# Side-chain replacements in a nanobody against Rpo11

The target is DNA-directed RNA polymerase subunit Rpo11: MEVELRDLTKKEANLSILGGDIAVLYIIQDKLLRSSTTEFAGVITRHPLTNDLWMRVVSSKPLKDIIKATDTAISEATELKKLLASKIKVN

The starting nanobody, numbered sequentially along its chain: QLQLVESGGGLVQAGGSMRLSCAASGSITNKLMGWHRQAPGKQRELVAAIFNTIATADDSVKGRFTISRDNTKNTVYLQMNSLKVEDTAVYYCARIRLSFSERGNYWGQGTQVTVSS

The predicted pose of the binder on its target:
Amino acid sequence: MEVELRDLTKKEANLSILGGDIAVLYIIQDKLLRSSTTEFAGVITRHPLTNDLWMRVVSSKPLKDIIKATDTAISEATELKKLLASKIKVN
Amino acid sequence: QLQLVESGGGLVQAGGSMRLSCAASGSITNKLMGWHRQAPGKQRELVAAIFNTIATADDSVKGRFTISRDNTKNTVYLQMNSLKVEDTAVYYCARIRLSFSERGNYWGQGTQVTVSS
Repeated sequence: MEVELRDLTKKEANLSILGGDIAVLYIIQDKLLRSSTTEFAGVITRHPLTNDLWMRVVSSKPLKDIIKATDTAISEATELKKLLASKIKVN
Repeated sequence: QLQLVESGGGLVQAGGSMRLSCAASGSITNKLMGWHRQAPGKQRELVAAIFNTIATADDSVKGRFTISRDNTKNTVYLQMNSLKVEDTAVYYCARIRLSFSERGNYWGQGTQVTVSS
């Protein structure tokens, strides 16, 4: 699954999901909305039958916000994976 | 599979300038490219990124570092000015994929930048 940057301006970015899960977009949205520079992050279903998912981000620094949000989300997912692996072994 | 090779690193005195280059094995047109750095004992962090004509830089290097690209040469550059000792790190070129997979970004091998006082 990959998030692609479709359109980018100094104030706005549009992301699309290739072969992905809407839950990933919600995770990225959560991280974006924690940033003080992000003014808007919303998930858009362009066509419900094709699962064509987009996210619109409005920010004074949209490229930086998106990269940092994605990096944070990956780091948190990696830490959760390690924690679950150790819990399985403890039993 | 895009391969990235960094060059231009080395030793430089504080206040000096240095330009890093990143040669890609294929087209970088319409791809999100960037530079990250990793200082000893620290996590790898974003330095600068560029997509088409839009560039951004981390606040720690804003105004001092400039990212640029030449799509005809499949090359990304990082111009580093007013270098500080705290800029000492291994600098990695990246094709940034915004992916949750283990493969994630495509990374170069890195180039060492050392800033001496």

All structures and binding outcomes here are computed rather than measured.

## I54H/A57Q/I96M

Binder I54 in CDR2 rests on target L8 and T9, while binder A57 and I96 graze target K64 and I67, respectively. The variant is predicted to bind far worse, so the starting design remains the reference. No reliable complex emerges. Polar histidine may suit L8 poorly, but the replacements cannot be judged separately.

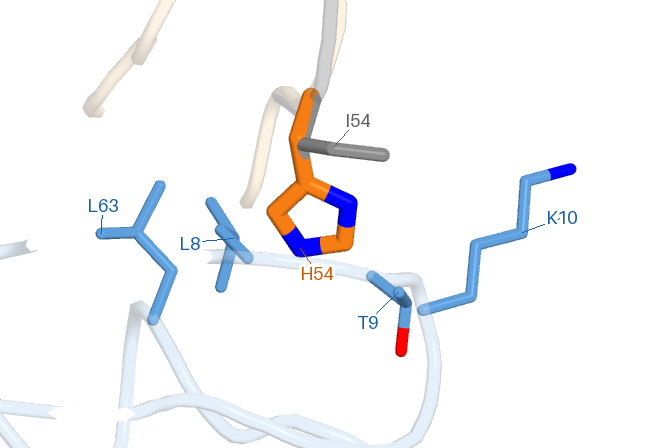
I54H overlaid on the reference pose near target L8, T9 and K10, with the old side chain gray, the new orange and target residues blue. The close-ups each come from a single predicted structure, whose polar contacts are dashed; some don't hold up in repeat predictions, and the text doesn't count them.

## L32S/L98V/F100Y

Binder L32 touches target L63 and I67; binder L98, target V3, I66, I67 and T70; and binder F100, target V24, I28, A73 and I74. Predicted binding is far worse, with no dependable pose. Shortening side chains and adding hydroxyls probably undermines this largely hydrophobic packing.

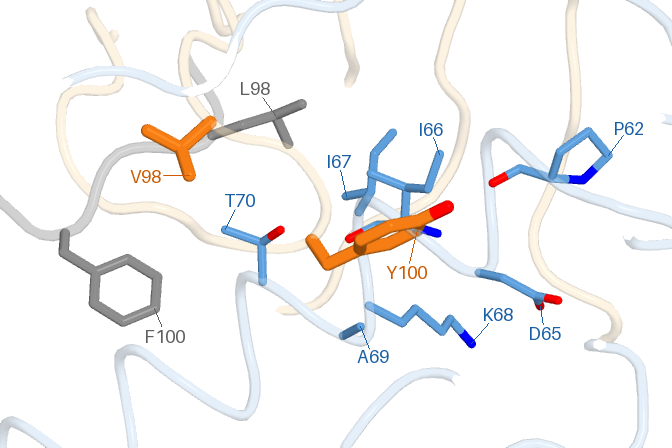
F100Y and L98V overlaid on the reference pose near target I66, I67 and T70.

## F100L

Binder F100 in CDR3 sets its ring against target helix residues V24, I28, A73 and I74. With leucine, the design is predicted to bind better and becomes the reference. L100 retains V24 and A73, and binder Q43 gains a hydrogen bond to target S75. A smaller hydrophobic side chain may settle more easily between the helices.

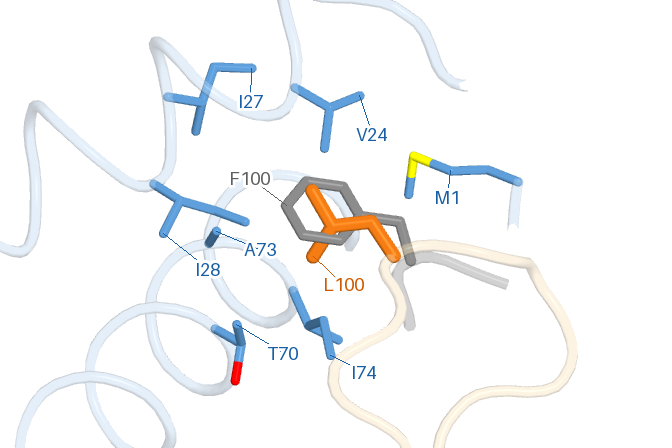
F100L among target V24, I28, A73 and I74.

## N105G

Binder N105 only brushes target D71. The glycine variant is predicted to bind worse and is set aside. G105 has no lasting contact, and despite gains at target E2 and V3, the binder's framework loses contacts with target K68, D71 and S75. Added flexibility in CDR3 may shift how the nanobody sits.

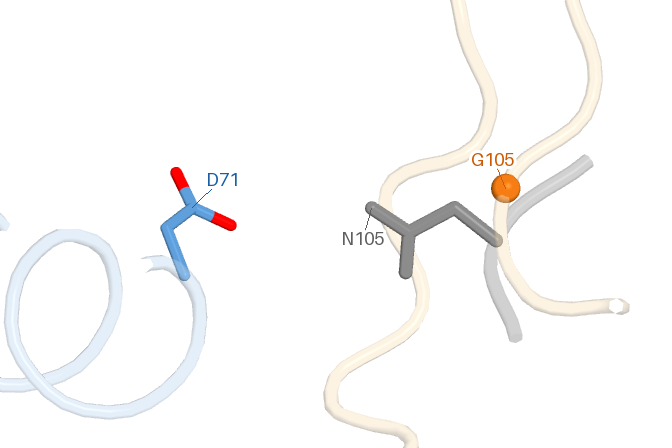
N105G beside target D71.

## I54V/A57Y/G104D

Binder I54 lies against target L8 and T9, binder A57 skims target K64, and binder G104 has no regular partner. Together, the replacements give worse predicted binding and are dropped. V54 reaches only L8, while Y57 and D104 add nothing. Contacts form with target M1 and E2, but the same framework contacts disappear, which may add to the cost of shortening I54.

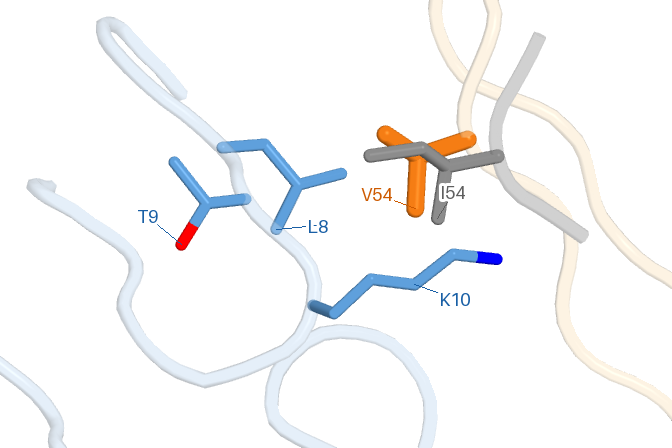
I54V beside target L8, T9 and K10.

## A49F

Binder A49 lightly touches target L63 and I67. Phenylalanine makes predicted binding far worse, and alanine stays. The variant cannot be placed reliably, plausibly because the ring needs more room than the target helix leaves.

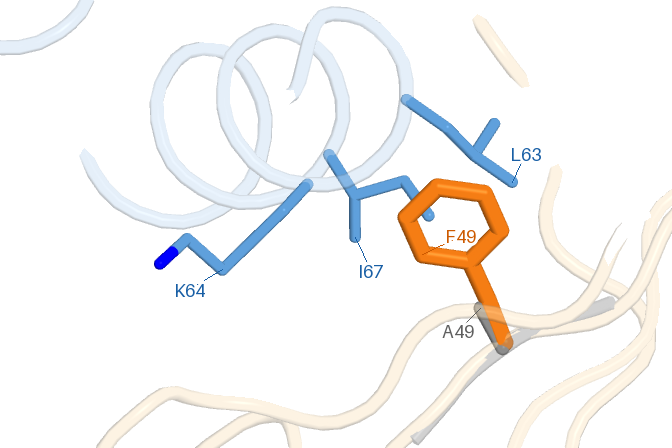
A49F overlaid on the reference pose near target L63, K64 and I67.

## L100Y

Binder L100 sits against target V24 and A73. The tyrosine variant is predicted to bind worse than the reference, which stands. Y100 keeps both partners and adds target A77, so contacts alone do not explain the result. Its bulk or its hydroxyl may be awkward in this nonpolar patch.

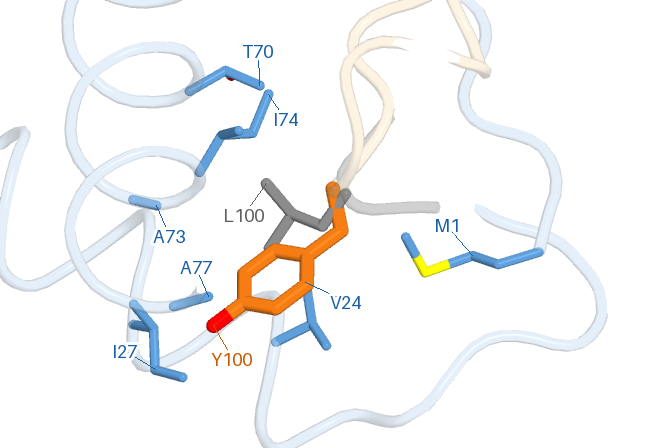
L100Y among target V24, A73 and A77.

## F51P/T56S/L100R

Binder F51 covers target L5 and L8; binder T56, target L63 and K64; and binder L100, target V24 and A73. This combination is predicted to bind far worse and yields no convincing complex. Proline may distort CDR2, serine removes a methyl group, and arginine brings charge to a hydrophobic site; any could contribute.

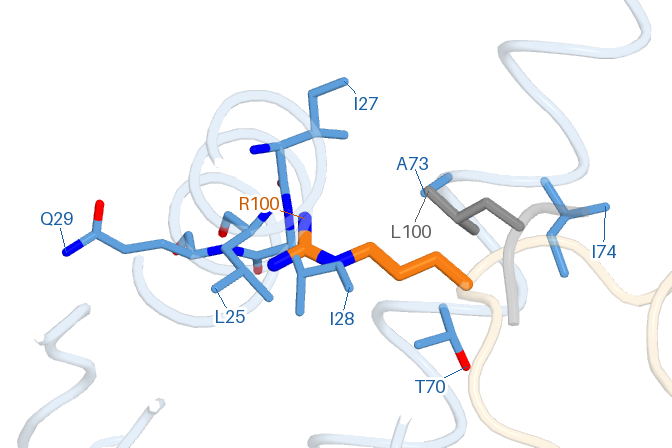
L100R overlaid on the reference pose near target I28, A73 and I74.

## L32E

Binder L32 in CDR1 leans on target L63 and I67. With glutamate, the nanobody is predicted to bind far worse, and its placement becomes uncertain. Burying a carboxylate against these hydrocarbon side chains would strip away its water without supplying a compensating partner.

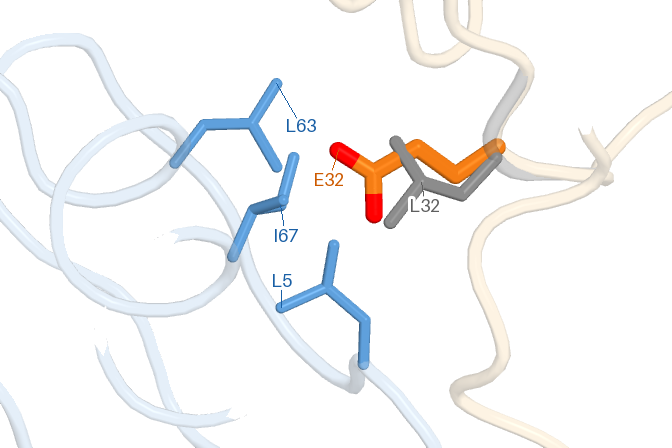
L32E overlaid on the reference pose near target L5, L63 and I67.

## L98N

Binder L98 nestles among target V3, I66, I67 and T70. Modelled binding is far worse with asparagine, and no trustworthy pose remains. The two side chains have similar shapes, which points to the polar amide as the likely problem.

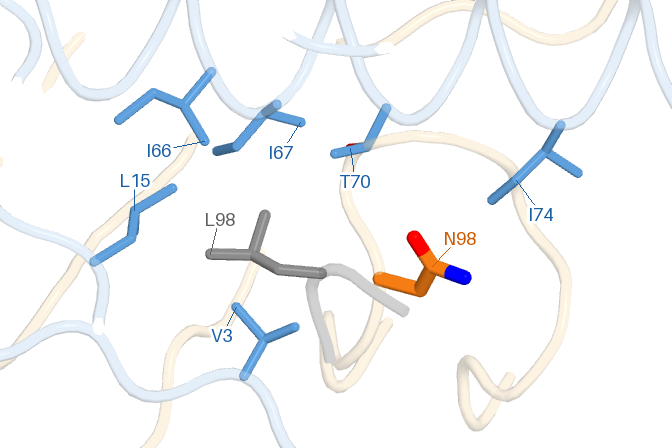
L98N overlaid on the reference pose near target V3, I66, I67 and T70.

## D58A/I96F/L98M

Binder D58 forms a salt bridge with target K68, binder I96 presses on target I67, and binder L98 occupies the site between target V3 and I67. The variant is predicted to bind far worse, without a well-defined complex. The missing charge, crowding by phenylalanine or methionine's different shape could each be responsible.

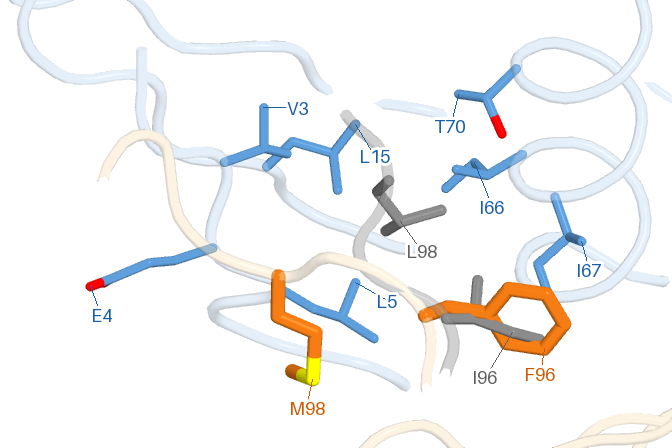
L98M and I96F overlaid on the reference pose near target V3, L5, I66 and I67.

## L100K

The reference still carries L100 against target V24 and A73. Lysine here is predicted to bind far worse, leaving no credible arrangement of the partners. This single replacement suggests that the patch tolerates positive charge poorly, consistent with the earlier variant containing arginine.

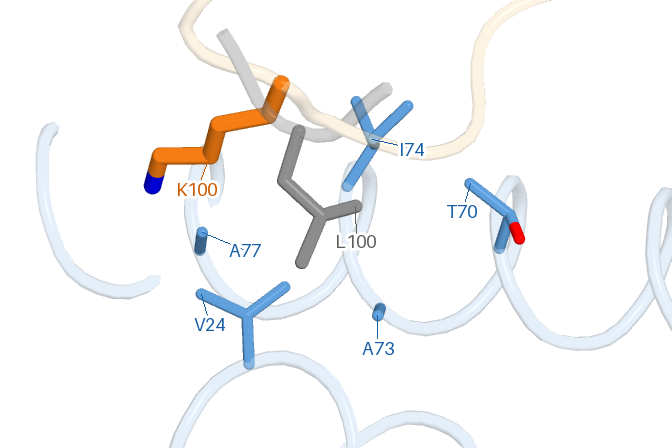
L100K near target V24, A73 and I74.

## I54S/L98F/L100F

Binder I54 meets target L8 and T9; binder L98, target V3, I66, I67 and T70; and binder L100, target V24 and A73. The prediction is far worse binding, and the reference is again unchanged. No pose is secure. Because the starting design accommodates F100, suspicion falls more on crowding at 98 or lost packing at 54.

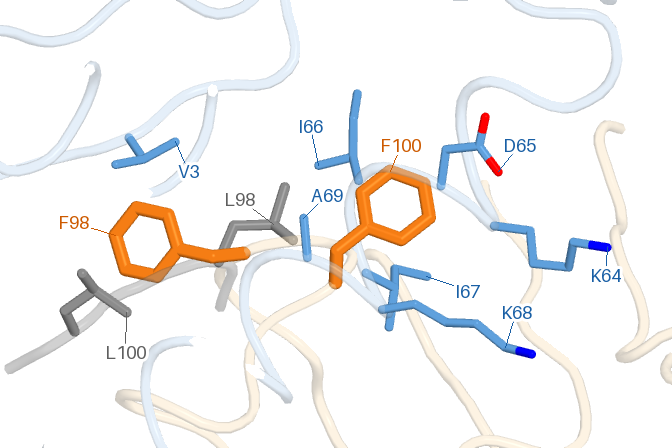
L100F and L98F overlaid on the reference pose near target V3, I66 and I67.

## S101P

Binder S101 makes no consistent contact with the target. The proline variant is predicted to bind better and takes over as the reference. P101 only grazes target I74 and A77, but the backbones of binder A57 and L100 gain hydrogen bonds to target K64 and M1, respectively, and binder L98 reaches target L5. Proline may hold CDR3 in a favorable shape, outweighing the loss of framework contacts with target K68, D71 and S75.

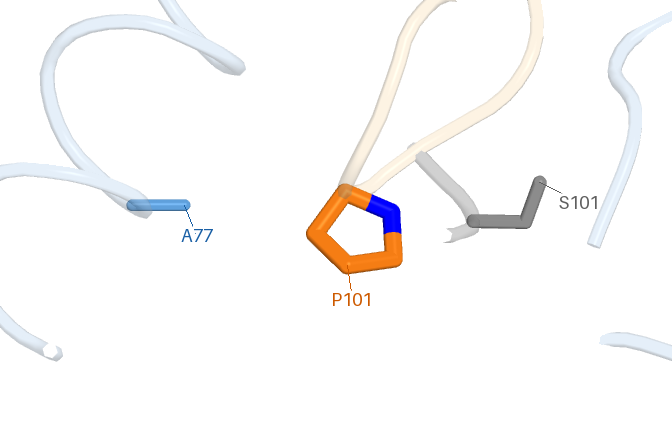
S101P beside target A77.

## R103E

Binder R103 lies along target T70, D71 and I74, forming a salt bridge with D71 and hydrogen bonds to T70 and the backbone of target I67. Reversing its charge makes predicted binding far worse, so arginine stays. E103 finds no stable partner, and contacts with target L5, T9 and K64 also disappear. Repulsion from D71 probably compounds the loss of arginine's interactions.

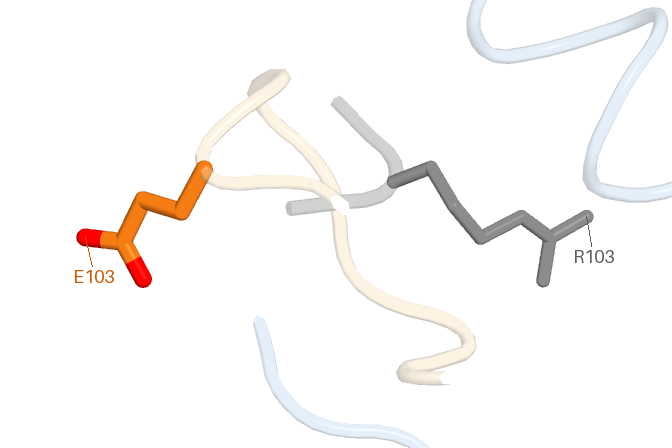
R103E, with the reference binder overlaid on the variant's pose.

## F51W/S99G/R103G

Binder F51 rests on target L5 and L8, binder S99 brushes target M1, E2 and I74, and binder R103 pairs with target D71. This variant is predicted to bind better, and all its replacements enter the reference. W51 spreads across target L5, R6, D7 and L8, G99 touches only lightly, and G103 has no persistent contact. Binder P101 now presses on target I74, although binder L100 loses its backbone bond to target M1.

The broader ring may help, but its effect is not isolated. Arginine is evidently dispensable at 103 in this setting, supporting the inference that glutamate's charge was harmful.

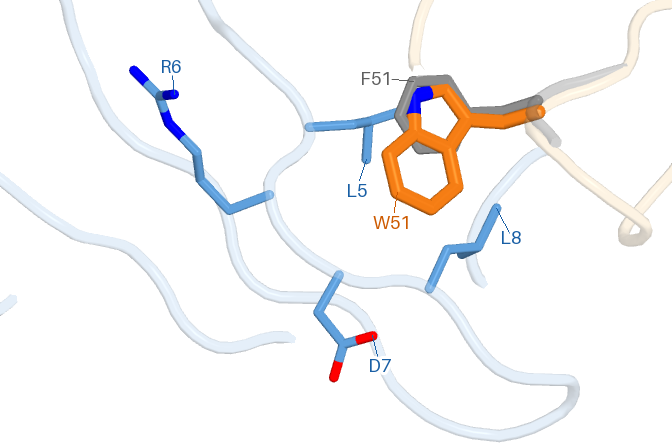
F51W beside target L5, R6, D7 and L8.

## W51H/R95K/G99Q

Binder W51 spans target L5 through L8, binder R95 forms a salt bridge with target E4, and binder G99 skims target M1, V3, T70 and I74. Predicted binding is better, making this variant the reference. H51 retains L5 and L8, K95 loses the bridge, and Q99 lies against target E2. Binder H36 regains its hydrogen bond to target D71 and binder L46 meets target K64 and K68, while binder L32 and L98 leave target L5. The glutamine and framework contacts may outweigh the losses, though no single replacement can take the credit.

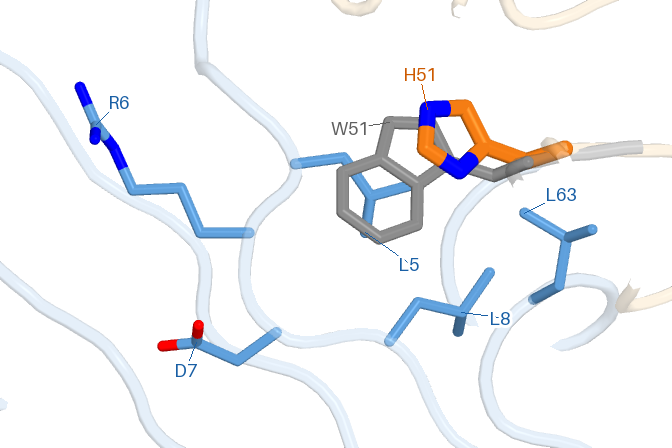
W51H near target L5, L8 and L63.

## The resulting design

The best design overall carries F51H/R95K/S99Q/F100L/S101P/R103G and is predicted to bind far better than the start, with a confidently modelled interface.

Its sequence: QLQLVESGGGLVQAGGSMRLSCAASGSITNKLMGWHRQAPGKQRELVAAIHNTIATADDSVKGRFTISRDNTKNTVYLQMNSLKVEDTAVYYCAKIRLQLPEGGNYWGQGTQVTVSS

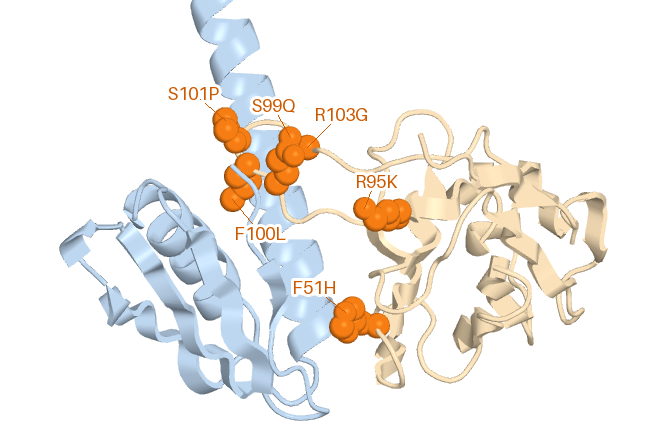
The final complex, with the target pale blue, the binder pale orange and side chains that differ from the start as orange spheres.

## What Rpo11 wants from a binder

The predictions favor a closely fitted hydrophobic core: binder L32 against target L63 and I67, binder L98 among target V3, I66, I67 and T70, and binder L100 against target V24, I28, A73 and I74, followed by proline at 101. In CDR2 they favor a small residue at 49 and, on less direct evidence, an aromatic ring at 51 and isoleucine at 54, both against target L8.

Polar contacts surround this core in the final model. Binder D58, D59 and E102 pair with target lysines, binder R97 with target E2, and binder H36 and Q43 hydrogen-bond to target D71 and S75, respectively.

The predictions disfavor charged or polar side chains at binder positions 32, 98 and 100, a bulky ring at 49, negative charge at 103 and glycine at 105.